The binder, a nanobody, covers a patch of strands and adjoining loops on the Erythrobacter cell shape determination protein CcmA, where hydrophobic side chains lie among charged ones. All structures and binding changes here are computed, and none has been checked by measurement.

Target sequence: MSNPERLPTNGEFSGMARGDVLVPAGADIEISGMIGGDVIVEAGAKAHISGMVRGKVIDLGGEVRVTGMTG

Starting binder, the first lead: QVQLVESGGGSVQAGGSLRLSCAASGQTSSIDVYGWFRQAPGKEREGVAALRVDIDKGYYADSVKGRFTVSLDNAKNTVYLQMNSLKPEDTALYYCAAVDLGGDHITSTGEFKYWGQGTQVTVSA

Here is the predicted structure of the unmutated complex.
């Protein structure tokens, strides 16, 4: 199992990540770019997904809003 | 509909191991992700592990990574959580959860829809 990529903890990610990404507890991020794998959102994290996620968005107890495309 | 029943909880000393089981029944072929959540007294429920069924891939919260392993026995429709190197802070009521996320198109957020009633894990120092 490959480790999820680390994104900035706040602000906006408009780039491209090949694999899975983790949004850790305490993060407040908008993902407007492209994620090649899954997005895992920890409890205590906030994620707004406005870009494209090829995999699934797996919410482990965070705040997730999806306005883009997923899997 | 899907029904989930957890078992395998109990009391153990720190450093010990437990394996939780979650028997799934009903329309289980539609489930995309199984999850394990926990809730300690006075705290909000938090996810600790998830399994994406179609690719048999586990995901873990940082607090349990390297210590917990999620797996699925398709023949028995049973999801397991192997918990090693247990710590007192792992003490909680543990829930199995499941969700169908739909097809290849945008769906609502991956809110877990089906929940078990929980099994207690207590880790003493």
């Amino acid at each position: 199992m490959s480790n999820p990529e680390r994104l900035p903890t706040n602000g906006e990610f408009s780039g491209m990540a090949r694999g899975d990404v983790l949004v850790p507890a305490g993060a407040d991020i908008e993902i407007s770019g492209m994620i090649g794998g899954d997005v895992i959102v920890e409890a205590g994290a906030k994620a707004h997904i406005s870009g494209m996620v090829r995999g699934k968005v797996i919410d482990l107890g965070g705040e997730v809003r999806v306005t883009g495309m997923t899997g | 509909q899907v029904q989930l029943v957890e078992s395998g909880g109990g009391s153990v000393q720190a450093g010990g191991s437990l394996r939780l089981s979650c028997a799934a029944s009903g329309q289980t072929s539609s489930i995309d992700v199984y999850g394990w959540f926990r809730q300690a007294p006075g705290k909000e429920r938090e996810g600790v592990a998830a399994l994406r069924v179609d690719i048999d891939k586990g995901y873990y919260a940082d607090s349990v990574k390297g210590r917990f392993t999620v797996s699925l026995d398709n023949a028995k429709n049973t999801v397991y959580l192997q918990m090693n190197s247990l710590k007192p802070e792992d003490t909680a009521l543990y829930y199995c959860a499941a969700v169908d996320l739909g097809g290849d198109h945008i769906t609502s957020t991956g809110e877990f829809k089906y929940w078990g009633q929980g099994t207690q894990v207590t880790v003493s120092a």

Numbering runs sequentially along each chain rather than following an antibody scheme. Every replacement is in the binder.

## Positions 32 and 59

The binder's Asp32 (CDR1) grazes target Lys56, while its Tyr59 (CDR2) lies against target Asp20, Asp38, Ile40 and Ile58, hydrogen bonding to Asp38. Do D32P and Y59W make it a weaker binder?

Prediction: Yes, weaker. No reliable pose emerges. Proline may strain the loop, or tryptophan may crowd the site.

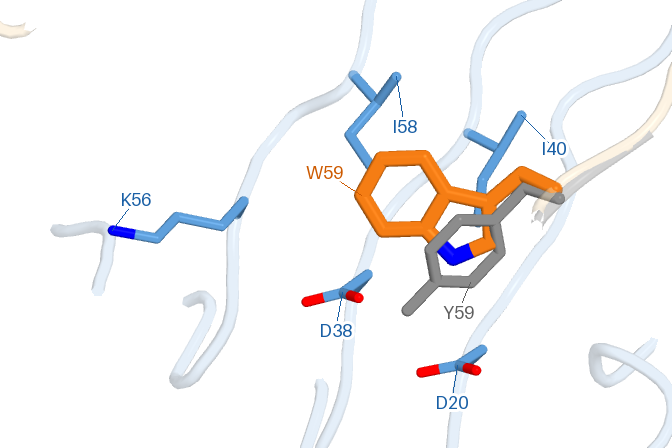
Y59W overlaid on the lead's pose near target Asp20, Asp38, Ile40 and Ile58, with the old side chain gray, the new one orange and target residues blue. Only one of the repeated predictions is pictured each time, with dashes for its possible hydrogen bonds; the text follows the consensus of the predictions, so the two can differ.

## Positions 52, 59 and 106

The binder's Arg52 (CDR2) forms a salt bridge with target Asp38 and rests against Lys56. Its Tyr59 also engages Asp38, and its Ile106 (CDR3) brushes target Val66. With R52L, Y59D and I106P, would binding get stronger?

Prediction: No, it would weaken, and the placement becomes uncertain. Removing a positive charge and adding a negative one probably suits the target's aspartates poorly.

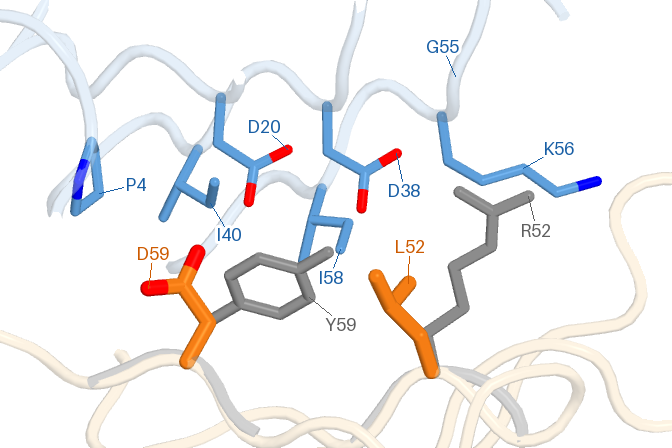
R52L and Y59D overlaid on the lead's pose near target Asp20, Asp38 and Lys56.

## Position 108

The binder's Ser108 (CDR3) has no lasting target contact. What does S108W do to affinity?

Prediction: It lowers it. Without a dependable pose, the cause is unclear, though the large ring may fit this version of the loop badly.

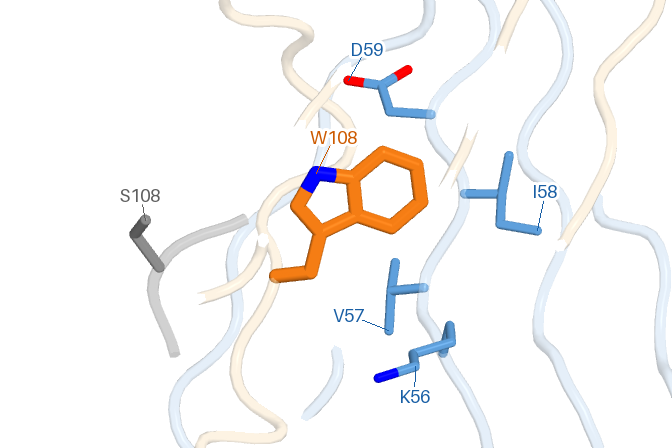
S108W overlaid on the lead's pose near target Val57, Ile58 and Asp59.

## Position 52

The binder's Arg52 pairs with target Asp38 and leans on Lys56. Does R52A render the binder less effective?

Prediction: Yes, less effective, with no convincing pose. Alanine offers neither charge nor reach, so this lone replacement suggests that arginine helps anchor the complex.

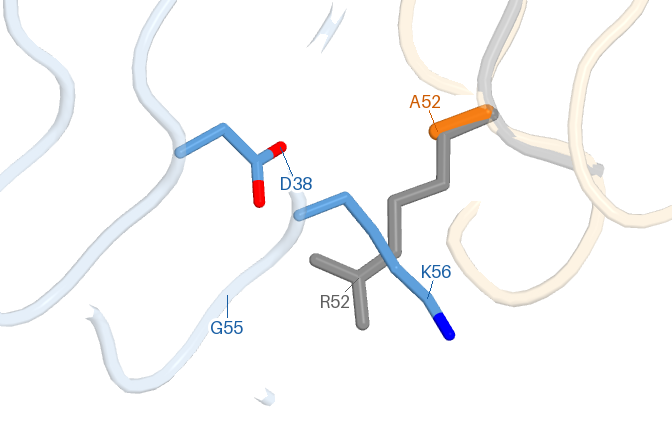
R52A overlaid on the lead's pose near target Asp38 and Lys56.

## Position 101

The binder's Leu101 (CDR3) sits against target Lys56. How does the L101F mutant stack up against the current lead?

Prediction: Roughly level, so it is not kept. Phenylalanine meets the same lysine, whose hydrocarbon stem apparently accepts either side chain. Added contacts from binder Tyr59 to target Asp20 and binder Thr109 to target Val57 bring no clear gain.

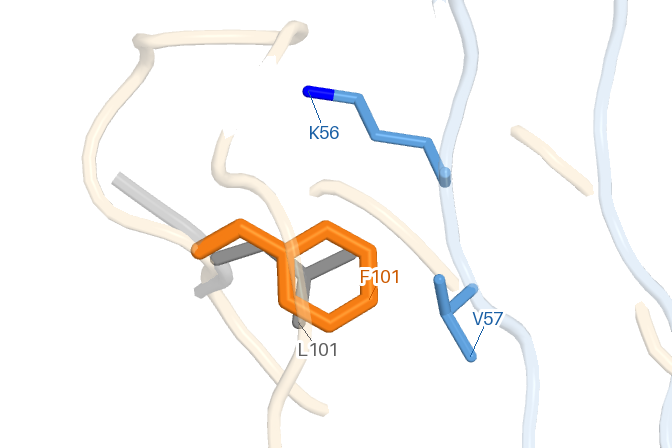
L101F beside target Lys56 and Val57.

## Positions 57 and 109

The binder's Lys57 (CDR2) forms a salt bridge with target Asp20, and its Thr109 (CDR3) touches target Val64 and Val66. Do K57R and T109L leave binding better or worse?

Prediction: Neither, and the lead stands. Arginine preserves the bridge, as its charge would suggest. Leucine leaves the valines and only skims target Asp59.

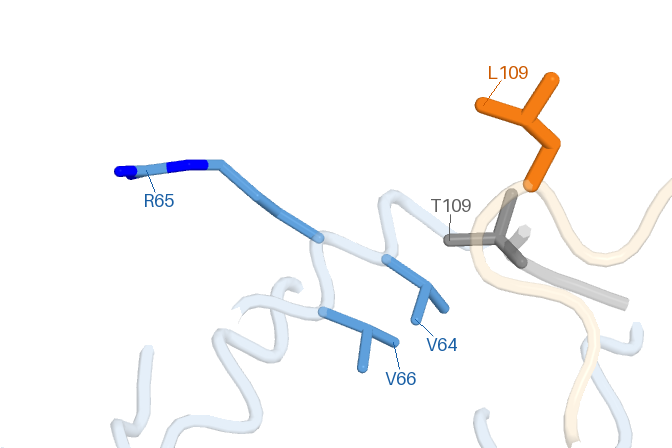
T109L near target Val64, Arg65 and Val66.

## Position 109

The binder's Thr109 nestles against target Val64 and Val66. Might T109R make this a weaker binder?

Prediction: Not weaker but far stronger, and this mutant becomes the current lead. Arg109 holds no persistent target contact, so the contacts do not explain the gain.

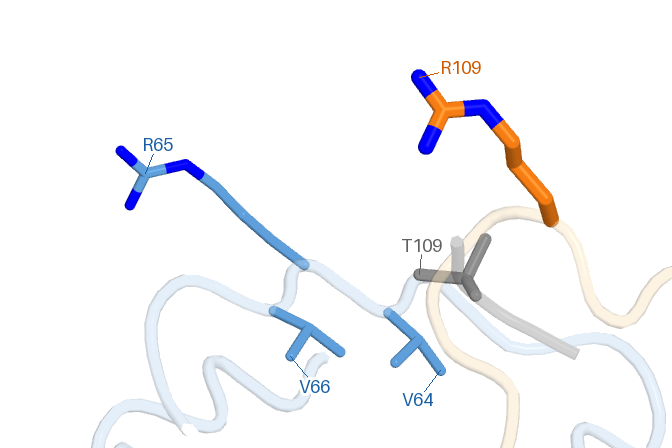
T109R near target Val64, Arg65 and Val66.

## Positions 101, 108 and 112

In CDR3, Leu101 rests on target Lys56, Ser108 grazes target Val66, and Phe112 grazes target Asp59. If the binder carried L101F, S108T and F112Y, would binding strengthen?

Prediction: No, it would weaken. Phe101 stays on target Lys56, Thr108 brushes target Val57 and Val66, and Tyr112 packs against target Asp59 and hydrogen bonds to its backbone. Binder Tyr59, however, loses its packing with target Asp20, which may offset the new bond.

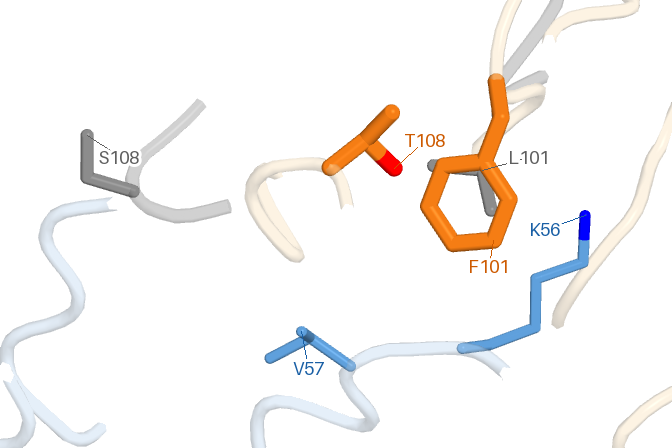
S108T and L101F near target Lys56 and Val57, with the lead overlaid on the new pose.

## Positions 59, 104 and 105

The binder's Tyr59 spans target Asp20, Asp38, Ile40 and Ile58. In CDR3, Asp104 lightly touches target Lys56, and His105 skims target residues 54–56, 70 and 71. What do Y59T, D104F and H105L do to affinity?

Prediction: They leave it about unchanged and are not kept. Thr59 reaches only target Ile40, Phe104 grazes target Lys56, and Leu105 loses contact. The pose shifts, perhaps compensating: binder Lys57 now bridges to target Asp38, while binder Val33 and Arg52 meet target Lys56 and Ile58, respectively.

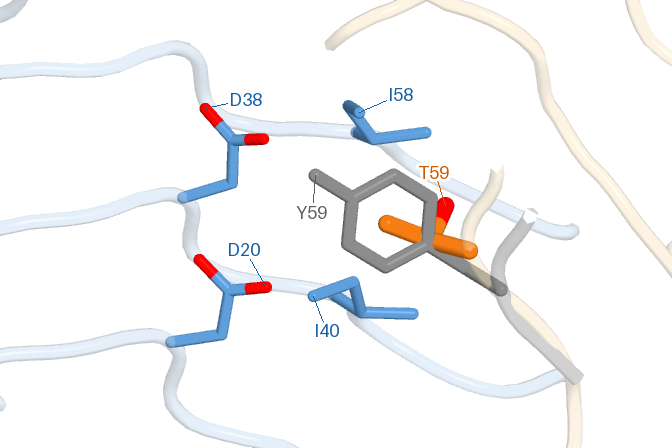
Y59T near target Asp20, Asp38, Ile40 and Ile58.

## Positions 59, 101 and 108

The binder's Tyr59 hydrogen bonds to target Asp38, its Leu101 lies on target Lys56, and its Ser108 just reaches target Val66. Do Y59H, L101H and S108W make it less effective?

Prediction: No, more effective, and all three join the current lead. His59 keeps the hydrogen bond and packs against target Asp20, Asp38 and Ile40. His101 disengages, Trp108 settles on target Val66, and binder Lys57 gains a bridge to target Asp38.

A compact polar ring may suit the acidic patch, though no replacement can be credited alone. S108W by itself hurt the starting design, so its effect probably depends on its surroundings.

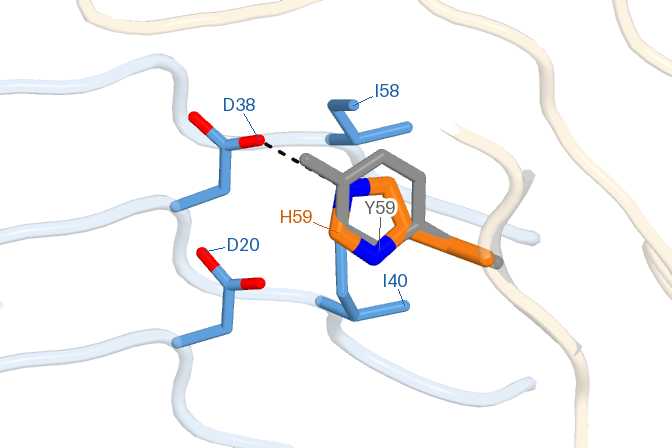
Y59H near target Asp20, Asp38, Ile40 and Ile58.

## Positions 57 and 110

The binder's Lys57 now bridges target Asp20 and Asp38, and its Gly110 (CDR3) brushes target Val57 and Asp59. How does the mutant with K57N and G110N compare with the current lead?

Prediction: Far behind it. Asn57, shorter and neutral, hardly reaches the aspartates, while Asn110 keeps the same faint contacts. The lost salt bridges are the likeliest cause, though replacing glycine could also strain the loop.

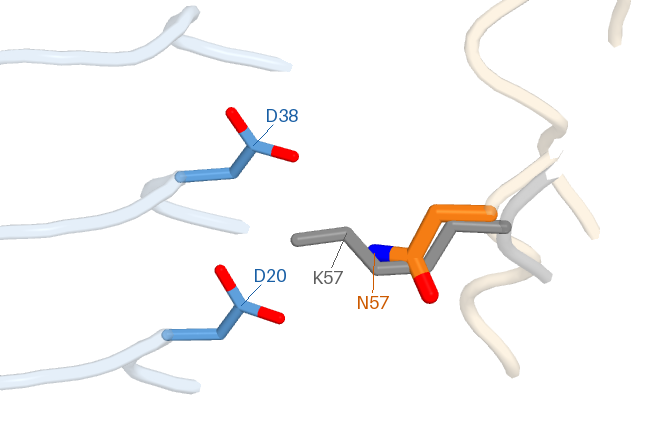
K57N near target Asp20 and Asp38.

## Positions 59, 108 and 112

The binder's His59 hydrogen bonds to target Asp38, its Trp108 covers target Val66, and its Phe112 contacts target Ile58. Is binding better or worse with H59E, W108M and F112S?

Prediction: Much worse, and no trustworthy pose remains. Glutamate would face two target aspartates, likely repelling them, and the other replacements remove aromatic packing.

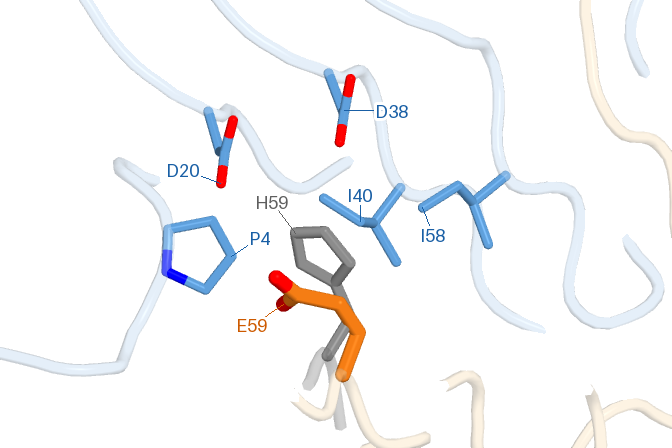
H59E overlaid on the lead's pose near target Asp20, Asp38 and Ile40.

## Positions 53 and 104

Neither Val53 (CDR2) nor Asp104 (CDR3) consistently touches the target. Do V53A and D104R make this a weaker binder?

Prediction: Stronger, in fact, and both enter the current lead. Neither new residue makes a lasting contact, but binder Val33 now packs against target Ile58. Altered loop shape or overall charge might contribute, though the contacts leave the cause open.

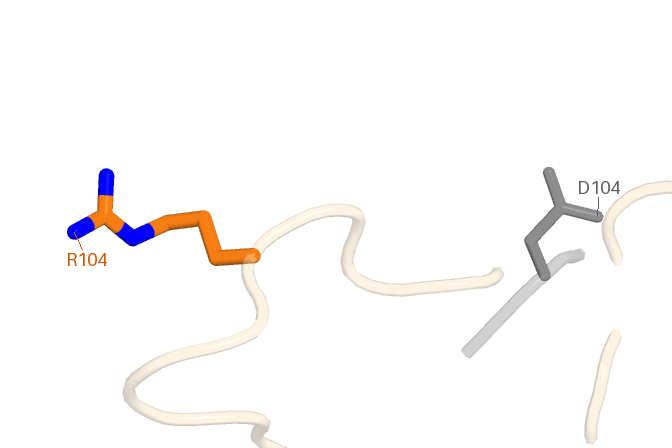
D104R with the lead overlaid on the new pose and no target residue close enough to draw.

## Positions 33, 52 and 112

The binder's Val33 (CDR1) rests on target Ile58, its Arg52 bridges to target Asp38, and its Phe112 grazes target Ile58 and Asp59. Would V33T, R52K and F112Y strengthen binding?

Prediction: No, it would weaken greatly. Lys52 retains the bridge and Tyr112 hydrogen bonds to the backbone of target Asp59, but the more polar Thr33 scarcely touches target Ile58. Poorer hydrophobic packing or the loss of arginine's broad charged tip could be responsible.

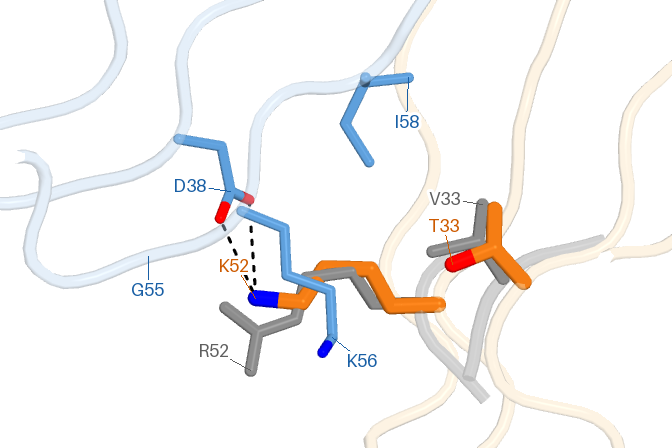
R52K and V33T near target Asp38, Lys56 and Ile58.

## Positions 50 and 107

The binder's Ala50 (CDR2) lightly touches target Ile58 and Leu60, and its Thr107 (CDR3) has no regular contact. What do A50S and T107F do to affinity?

Prediction: They lower it sharply. Contacts at both positions stay similar, and binder Arg109 even gains a hydrogen bond to the backbone of target Val64. A hydroxyl beside hydrophobic residues may be costly, but the contacts offer no clear explanation.

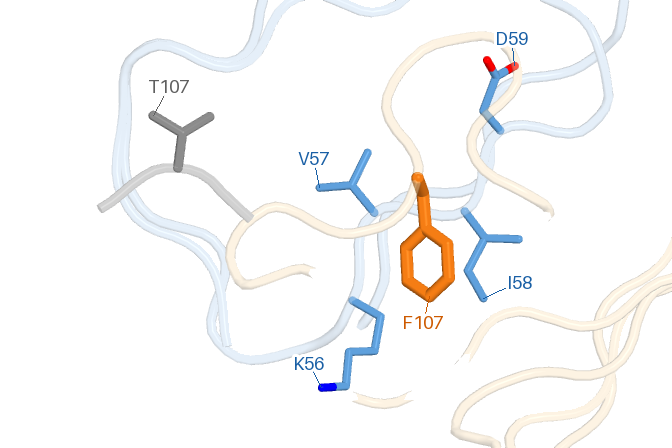
T107F near target Val57, Ile58 and Asp59, with the lead overlaid on the new pose.

## Positions 32, 59 and 112

The binder's Asp32 now forms a salt bridge with target Lys56, its His59 hydrogen bonds to target Asp38, and its Phe112 skims target Ile58 and Asp59. Do D32L, H59F and F112Y render it less effective?

Prediction: Yes, far less effective. Leu32 loses the bridge, and Phe59 packs against target Asp38, Ile40 and Ile58 without the hydrogen bond. Tyr112 again bonds to the backbone of target Asp59. The pose shifts, with binder Arg52 taking over from Val33 on target Ile58. Losing two polar links plausibly outweighs the new contacts.

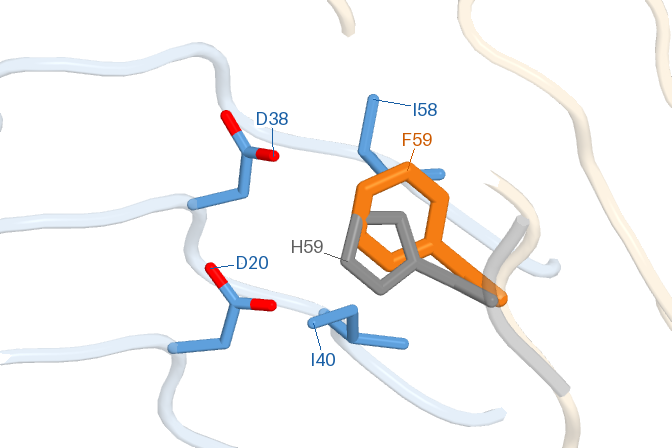
H59F near target Asp20, Asp38, Ile40 and Ile58.

## What the predictions favor

The best design carries V53A, Y59H, L101H, D104R, S108W and T109R. It has a confidently modelled interface and is predicted to bind far better than the start.

Final sequence: QVQLVESGGGSVQAGGSLRLSCAASGQTSSIDVYGWFRQAPGKEREGVAALRADIDKGHYADSVKGRFTVSLDNAKNTVYLQMNSLKPEDTALYYCAAVDHGGRHITWRGEFKYWGQGTQVTVSA

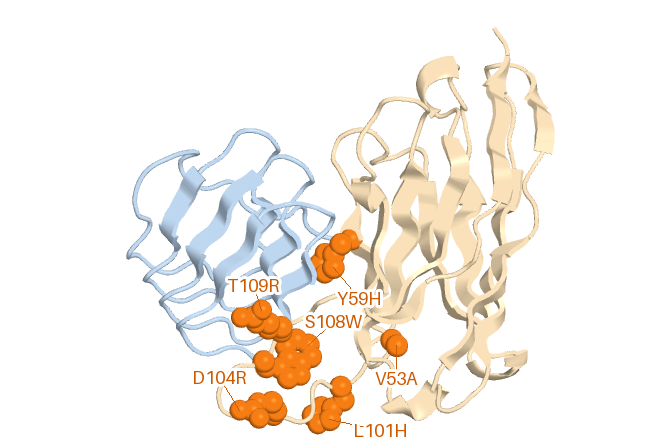
The final complex, with the target pale blue, the binder pale orange and side chains that differ from the start as orange spheres.

The predictions favor a binder that meets target Asp20 and Asp38 with positive side chains, arginine at 52 and lysine or possibly arginine at 57, alongside a hydrogen-bonding ring such as His59. On the binder, Asp32 pairs with target Lys56, and hydrophobic Val33 and Phe37 cover target Ile58 and Leu60. Framework Gly47 bonds backbone to backbone with target Leu60. Framework Asp62 bridges to target Arg6 and bonds to target Glu42 through the backbone, despite their like charges. Arg109 gives the clearest single predicted gain, although its role is unexplained.

The predictions argue against acidic residues at binder position 59, neutral ones at 52 or 57, and polar ones at 33 or 50, though only position 52 is tested alone among these. Tyr112 appears only in mutants predicted to bind worse, always with other replacements, so its extra hydrogen bond is no assurance of a better design.